# Editing a nanobody against a Bacillota DUF4406 domain-containing protein

The starting design is a 119-residue nanobody that sits across loops and helices of its target, a DUF4406 domain-containing protein from Bacillota. All structures and binding effects here are computed, not measured.

Target sequence: MKKLFISQPMRGLKDEEILKAREEIRIKAEKEIGESVELIDSFIEDYPGEINKSIPVWYLGKSIQFLSQADVAYFGGDWRNARGCNIEHEIAVQYGINRLED

Starting nanobody: QVQLQESGGGLVQPGGSLRLSCAASGFTSSWLFSSWVRQAPGEGREWVSTIFGRTDTTYYADSVKGRFTIARDNVKNTLYLLMDSLKSDDTAVYYCARLENPDGDDLYWGQGTQVTVSS

Modelled complex:
């Protein structure tokens, strides 16, 4: 079963809304790929344990570890206006990870 | 629109206790974490404790484990730091901080509350 990484902006969304959006993306991805996919669980509840100079960069690093497991990366929502999503997208382009895009 | 305001600091003797509060406005229940961070005069900021919004998973710096407890009240939208067995080394300005979304966001910071532990 192919592993799907989802990159989407989460600002202002409640957990229920995030989960709903992920399920909608799964359905779209399966239709486009023509087979079932397994979502990579990319929720991060780890903390560096010290003041980092850039907390967002630390979390992006954790997210990139999840991206490394992907057969396909889906860039959803208003991802083109999200800094982290754009960086993840460039990584997928440069390293040849298959992409789907809204 | 998002604001954090600390309170509850003061002067306390070694071995004493304090409870710090951090009132949040403009935040939702969907946030990644909240933290307490302290800064002594002439020192860098030192992380104290973190609580995650989804599961209440907590982390503590080794220097405060067993003495400090981080907690929250979602009804009041308030973060707490219960400080017991205070030492002179705990003297600092204590800040609360919150991250709602790691993608593109920076931390939101309060203005701080002074804790002084002196005999």
């Amino acid at each position: 079963m192919k592993k799907l990484f989802i990159s989407q902006p989460m600002r202002g969304l409640k957990d229920e809304e995030i989960l709903k959006a992920r399920e909608e993306i799964r359905i779209k991805a399966e239709k486009e790929i023509g087979e079932s996919v397994e979502l990579i669980d990319s929720f991060i509840e780890d903390y560096p344990g010290e003041i980092n100079k850039s907390i967002p960069v630390w979390y992006l690093g954790k997210s990139i570890q999840f991206l490394s497991q992907a057969d396909v990366a889906y860039f959803g929502g208003d991802w083109r206006n999200a800094r982290g999503c754009n960086i993840e997208h460039e990584i997928a382009v440069q390293y040849g990870i298959n992409r789907l895009e809204d | 629109q998002v604001q954090l305001q600390e309170s509850g600091g003061g002067l306390v003797q070694p071995g004493g206790s304090l409870r710090l509060s951090c009132a949040a406005s403009g935040f939702t229940s969907s946030w990644l974490f909240s933290s307490w961070v302290r800064q002594a005069p002439g020192e860098g900021r030192e992380w104290v404790s973190t609580i995650f919004g989804r599961t209440d998973t907590t982390y503590y710096a080794d220097s405060v484990k067993g003495r400090f407890t981080i907690a929250r009240d979602n009804v009041k939208n308030t973060l707490y730091l219960l400080m017991d067995s205070l030492k002179s080394d705990d003297t600092a300005v204590y800040y609360c901080a919150r991250l709602e979304n790691p993608d593109g966001d920076d931390l939101y910071w309060g203005q701080g509350t002074q804790v002084t532990v002196s005999s």

Numbering runs sequentially along each chain and follows no antibody scheme. The binder's CDR2 lies along the target's Phe43–Tyr47 loop, with several side chains around target Glu45. Binder Leu32 and Phe33 (CDR1) join Leu99 and Pro102 (CDR3) against target Tyr59, on a helix. Binder Asp105 forms a salt bridge with target Arg11.

Each mutant is compared with the parent, the best design so far, and its edits are kept only if it scores higher.

## D56G, N101G

With D56G and N101G, the mutant scores below the parent. Binder Asp56 has no stable partner, and Asn101 only grazes target Met10 and Arg11. The glycines may loosen their loops, but the mutant's placement is too uncertain to tell.

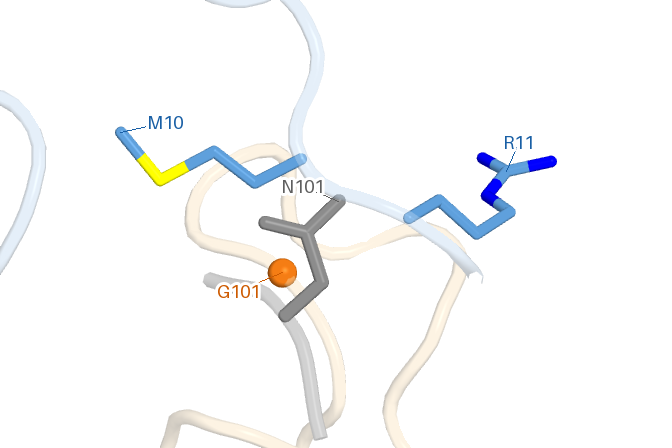
N101G near target Met10 and Arg11, with the old side chain gray, the new one orange and the target blue. Each close-up shows one of several predicted models, with close polar atoms joined by dashes; the text goes by what most predictions agree on, which may be fewer bonds.

## F52H, R54H, T57Y, G104Y

Combining F52H, R54H, T57Y and G104Y scores below the parent. Binder Phe52 rests on target Glu45–Tyr47, and binder Arg54 pairs with target Glu45. Smaller, mostly neutral histidines probably replace neither well, though no reliable pose confirms this.

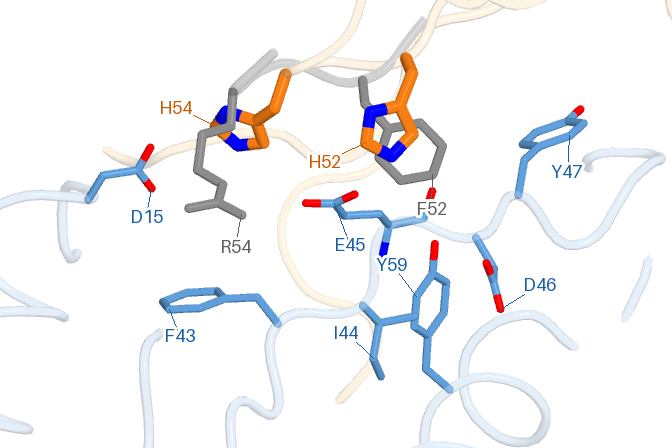
F52H and R54H beside the target's Phe43–Tyr47 loop.

## F33L, P102M, G104T

F33L, P102M and G104T put the score below the parent's. Binder Phe33 and Pro102 both lean on target Tyr59. The new arrangement is unresolved, but losing an aromatic ring and proline's rigidity could disturb that packing.

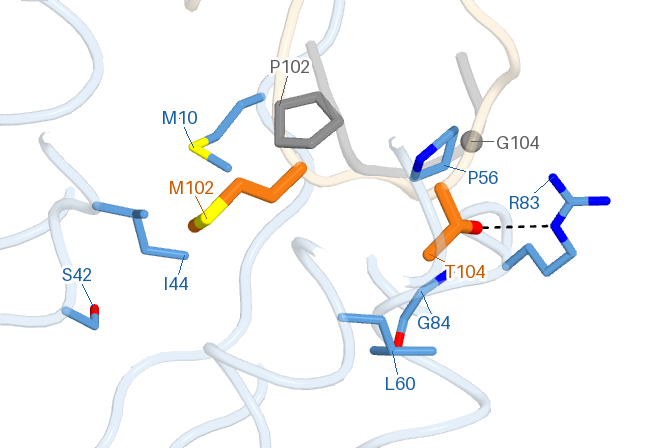
P102M and G104T near target Met10, Ile44 and Arg83.

## L32Y, S34M, T55S

The L32Y, S34M, T55S mutant scores above the parent and replaces it. Binder Tyr32 gives up leucine's contact with target Tyr59, and binder Met34 has no steady partner. Binder Ser55 keeps a hydrogen bond to target Glu45 and adds one through its backbone. Binder Ser29, Ser30 and Trp31 gain hydrogen bonds to target Asp15, so a repositioned CDR1 may contribute.

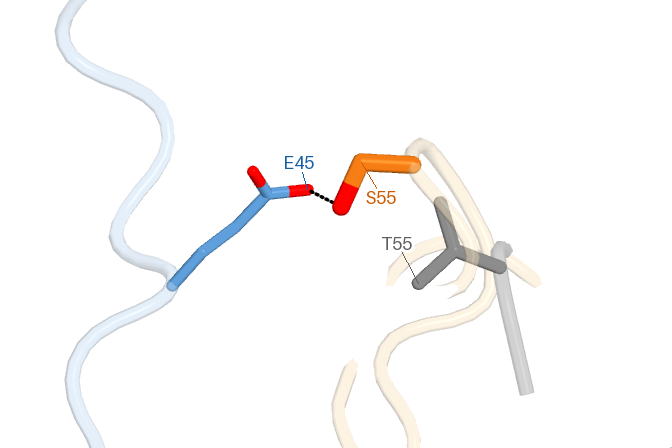
T55S beside target Glu45.

## S55T, L99I, L107F

Together, S55T, L99I and L107F score below the parent. Binder Leu99 and Leu107 both sit against target Ile55. Their replacements remain hydrophobic, so shape may matter here, although the mutant cannot be placed reliably.

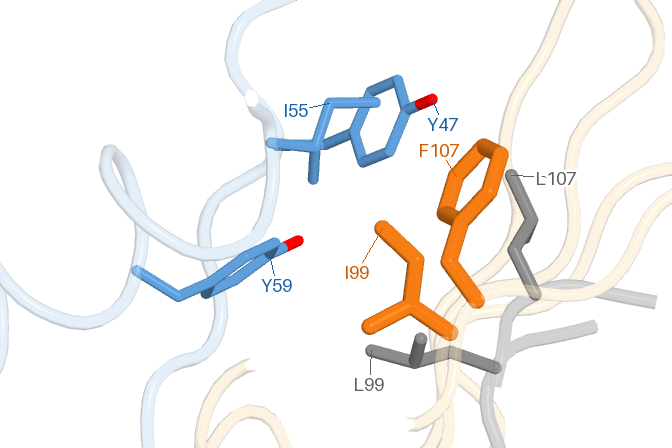
L99I and L107F with target Tyr47, Ile55 and Tyr59.

## Y32L, L99R, N101G

Y32L, L99R and N101G drop the score far below the parent's. No dependable pose emerges. Arginine plausibly suits the nonpolar surface of target Ile55 and Tyr59 poorly, while glycine removes a side chain that rests on target Arg11.

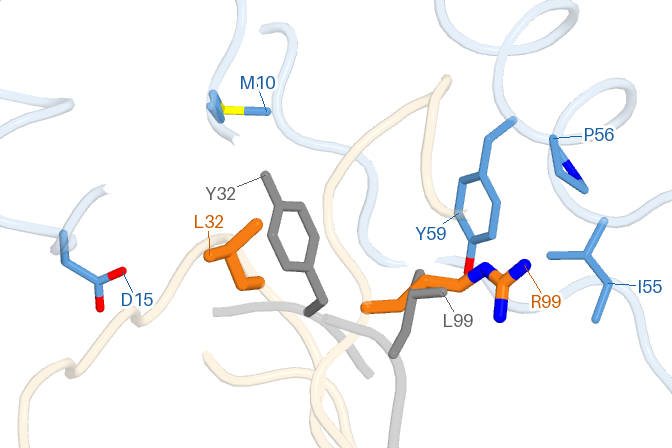
L99R and Y32L near target Met10, Ile55 and Tyr59.

## S30D, Y59M, N101D, G104D

With S30D, Y59M, N101D and G104D, the mutant scores far above the parent, and all four edits carry forward. Binder Asp101 and Asp104 form salt bridges with target Arg11, which their neutral predecessors only touch, and Asp101 also hydrogen-bonds to its backbone. This charge pairing is a likely contributor, though no edit is isolated.

Binder Asp30 meets target Lys14 but lies near the like-charged target Asp15. Binder Met59 trades tyrosine's contacts with target Glu45 and Tyr47 for target Asp46. Binder Tyr32 now reaches the target's Ile44 backbone and Tyr59.

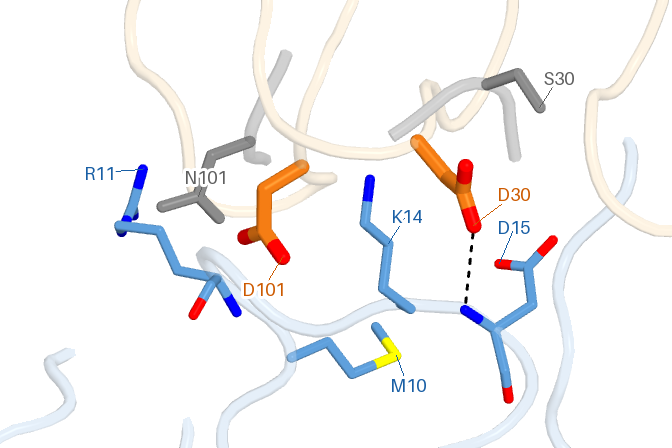
S30D and N101D near target Arg11, Lys14 and Asp15, with the old binder laid onto the new pose.

## D30S, T57R, M59Y, D101G

The set D30S, T57R, M59Y and D101G scores far below the parent. The binder shifts: its Gly101 loses target Arg11, and its Arg57 merely brushes target Glu45. Binder Ser30 and Tyr59 recover their earlier hydrogen bonds, which apparently cannot compensate.

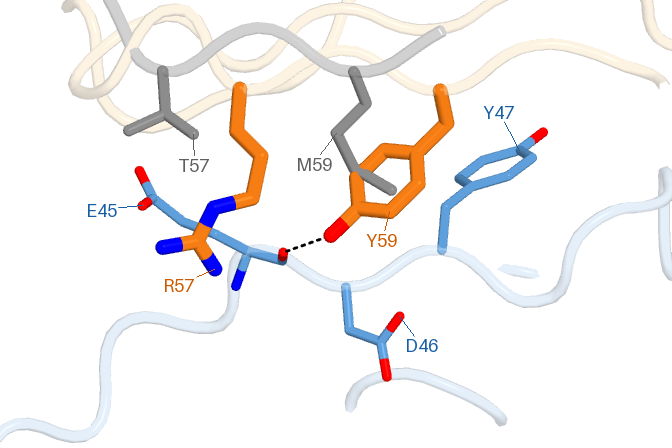
M59Y and T57R beside target Glu45, Asp46 and Tyr47.

## S55T, T57R

S55T and T57R lift the score above the parent's, and both are kept. Binder Arg57 replaces threonine's hydrogen bond to target Glu45 with a salt bridge, packing and a bond to its backbone. Binder Thr55 keeps its hydrogen bond to that glutamate and adds packing. Each edit appears earlier in a lower-scoring mutant, so the accompanying changes seem to matter.

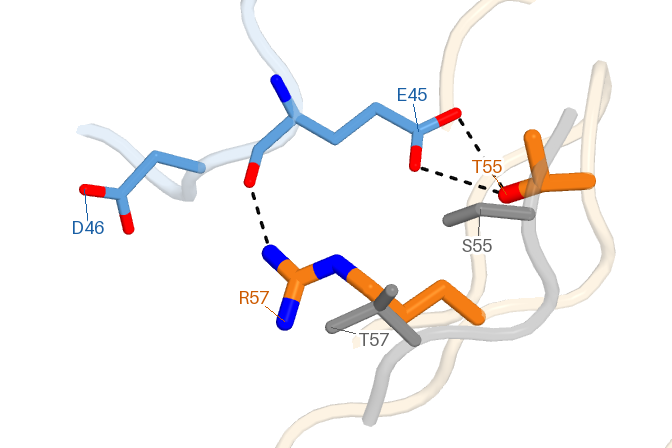
T57R and S55T with target Glu45 and Asp46.

## D30N, Y32L, G53L, M59Y

Carrying D30N, Y32L, G53L and M59Y, the mutant scores far below the parent. Neutral binder Asn30 loses the salt bridge that the parent's Asp30 now makes with target Lys14. Binder Leu32, lacking a hydroxyl, drops the bond to target Ile44, and binder Leu53 finds no partner. The pose shifts, and binder Arg57 loses its salt bridge too.

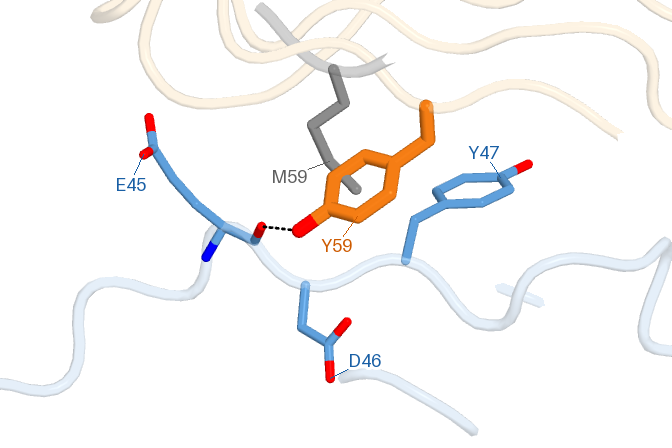
M59Y beside target Glu45, Asp46 and Tyr47.

## F33Y, D101Y

The pair F33Y and D101Y scores far below the parent. In a shifted pose, binder Tyr33 leaves target Tyr47 and Pro48 for target Tyr59. Binder Tyr101 settles on target Met10 and Ile44, seemingly a poor exchange for the salt bridge to target Arg11.

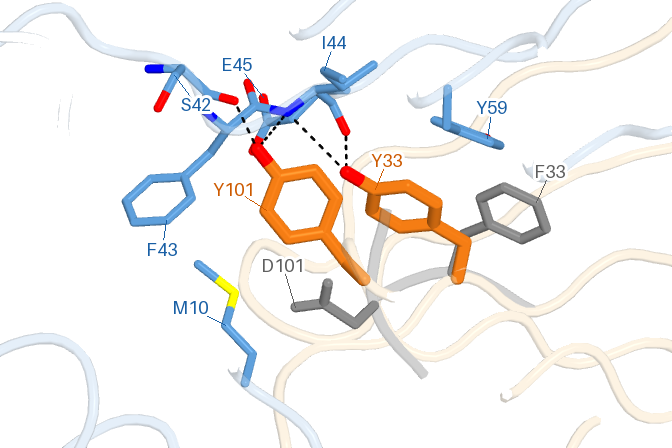
D101Y and F33Y near target Met10, Ile44 and Tyr59, with the old binder overlaid on the new pose.

## D30N, S35G, R57S, L107N

D30N, S35G, R57S and L107N leave the score far below the parent's. They remove the charged partners of target Lys14 and Glu45 and turn the leucine facing target Ile55 polar. Any of these could matter, and the resulting geometry is uncertain.

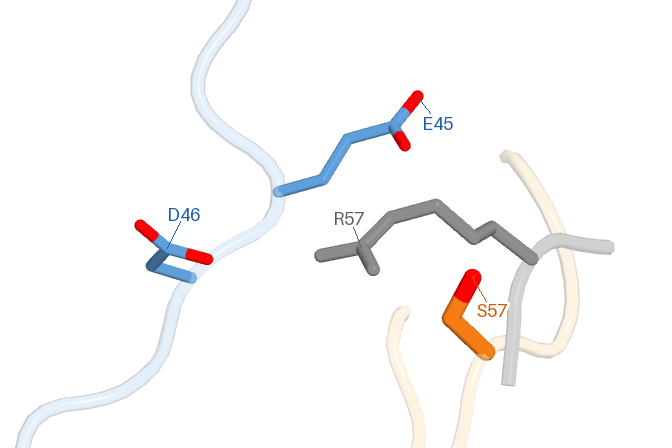
R57S beside target Glu45 and Asp46.

## D30Q, Y32W, R54Y, L99Y

The D30Q, Y32W, R54Y, L99Y mutant scores far below the parent. Binder Tyr54 touches target Asp15 and Ile18 but cannot reproduce arginine's salt bridges to target Asp15 and Glu45. Binder Gln30 loses target Lys14, while binder Trp32 and Tyr99 both lose target Tyr59. Aromatic bulk appears not to repay these losses.

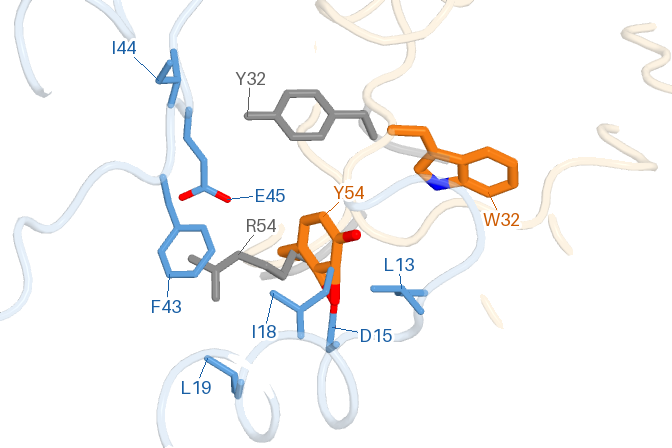
R54Y and Y32W near target Asp15, Ile18, Ile44 and Glu45.

## D30S, R57T, D101G

With D30S, R57T and D101G, the score falls far below the parent's. These positions lose their salt bridges to target Lys14, Glu45 and Arg11, respectively, and the binder moves. The charges may help hold it in register.

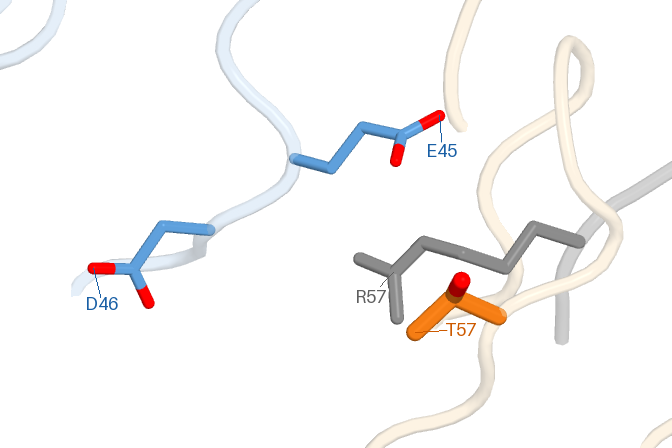
R57T beside target Glu45 and Asp46.

## D30N, T50E, T55S, L107Y

Combined, D30N, T50E, T55S and L107Y score far below the parent. Target Lys14 loses its acidic partner, and binder Glu50 may bring an unwelcome charge near the target's acidic loop. Without a trustworthy pose, the cause stays open.

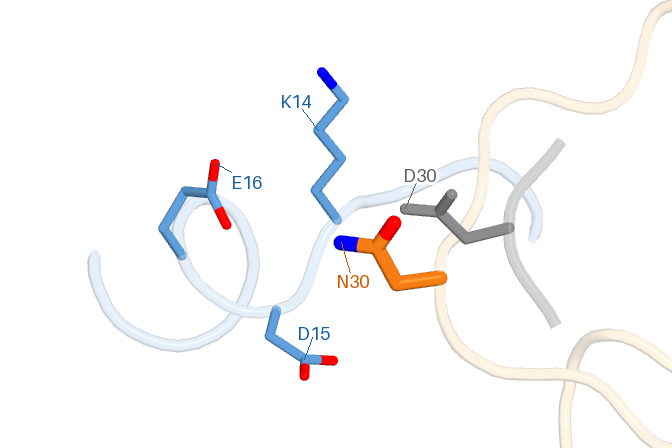
D30N near target Lys14, Asp15 and Glu16.

## D30S, Y32L, L99G, D101G

D30S, Y32L, L99G and D101G send the score far below the parent's. The glycines forfeit contacts with target Ile55, Tyr59 and Arg11. Binder Ser30 and Leu32 stay at the interface but lose a salt bridge and a hydrogen bond, respectively, so the cost is probably shared.

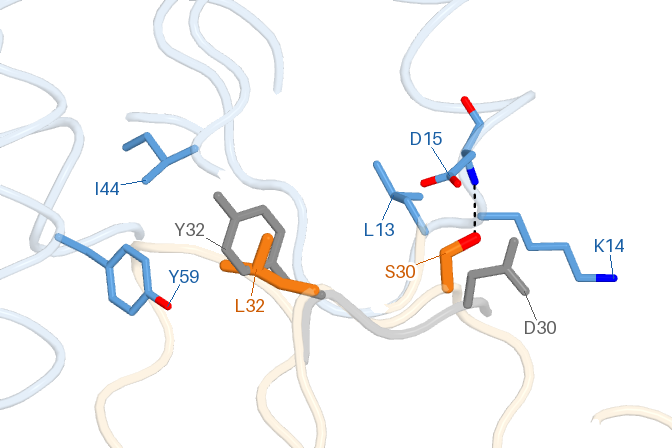
D30S and Y32L near target Lys14, Ile44 and Tyr59, with the old binder superposed on the new pose.

## T55N, L99N, D104W

The mutant with T55N, L99N and D104W scores far below the parent. The pose shifts, binder Asn55 lacks threonine's hydrogen bond to target Glu45, and binder Asn99 leaves the hydrophobic patch. Binder Trp104 spreads over target Arg11, Asn81 and Ala82, but has no charge to pair with the arginine.

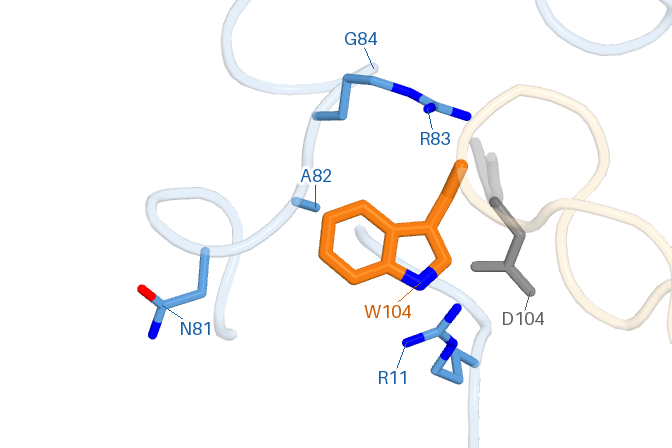
D104W near target Arg11, Asn81 and Ala82, with the old binder laid onto the new pose.

## What the predictions favor

The best design is the S55T, T57R mutant, which scores far above the start and has a confidently predicted interface. Its net edits are S30D, L32Y, S34M, T57R, Y59M, N101D and G104D, with position 55 back at threonine.

Final nanobody: QVQLQESGGGLVQPGGSLRLSCAASGFTSDWYFMSWVRQAPGEGREWVSTIFGRTDRTMYADSVKGRFTIARDNVKNTLYLLMDSLKSDDTAVYYCARLEDPDDDDLYWGQGTQVTVSS

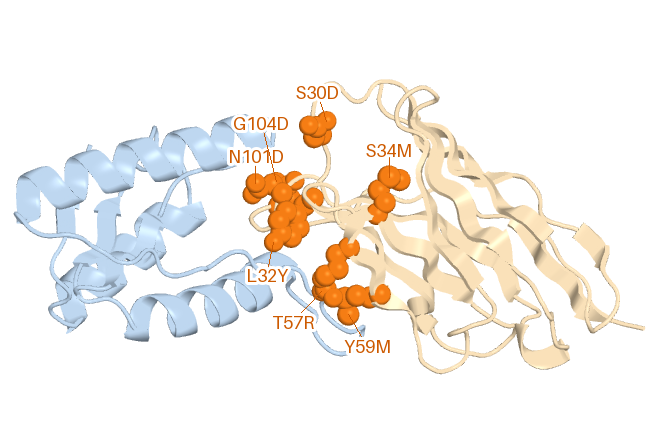
The final complex, with the target pale blue, the binder pale orange and side chains that differ from the start as orange spheres.

The predictions favor charges matched to each part of the target. Its basic residues take aspartates: binder Asp101 and Asp104 face target Arg11, binder Asp103 and Asp105 face target Arg83, and binder Asp30 faces target Lys14. Target Glu45 takes binder Arg54 and Arg57, with a small hydroxyl-bearing side chain at binder position 55.

Fitted packing complements these charges. Binder Leu99 and Leu107 cover target Ile55, and binder Phe33 and Trp47 meet target Tyr47. Binder Tyr32 both rests on target Tyr59 and hydrogen-bonds to the target's Ile44 backbone.

Because the edits come in groups, preferences at single positions remain inferences. On that basis, the predictions favor keeping leucine at binder position 99, avoiding new glycines in CDR3, and not trading salt bridges for neutral or bulky aromatic side chains.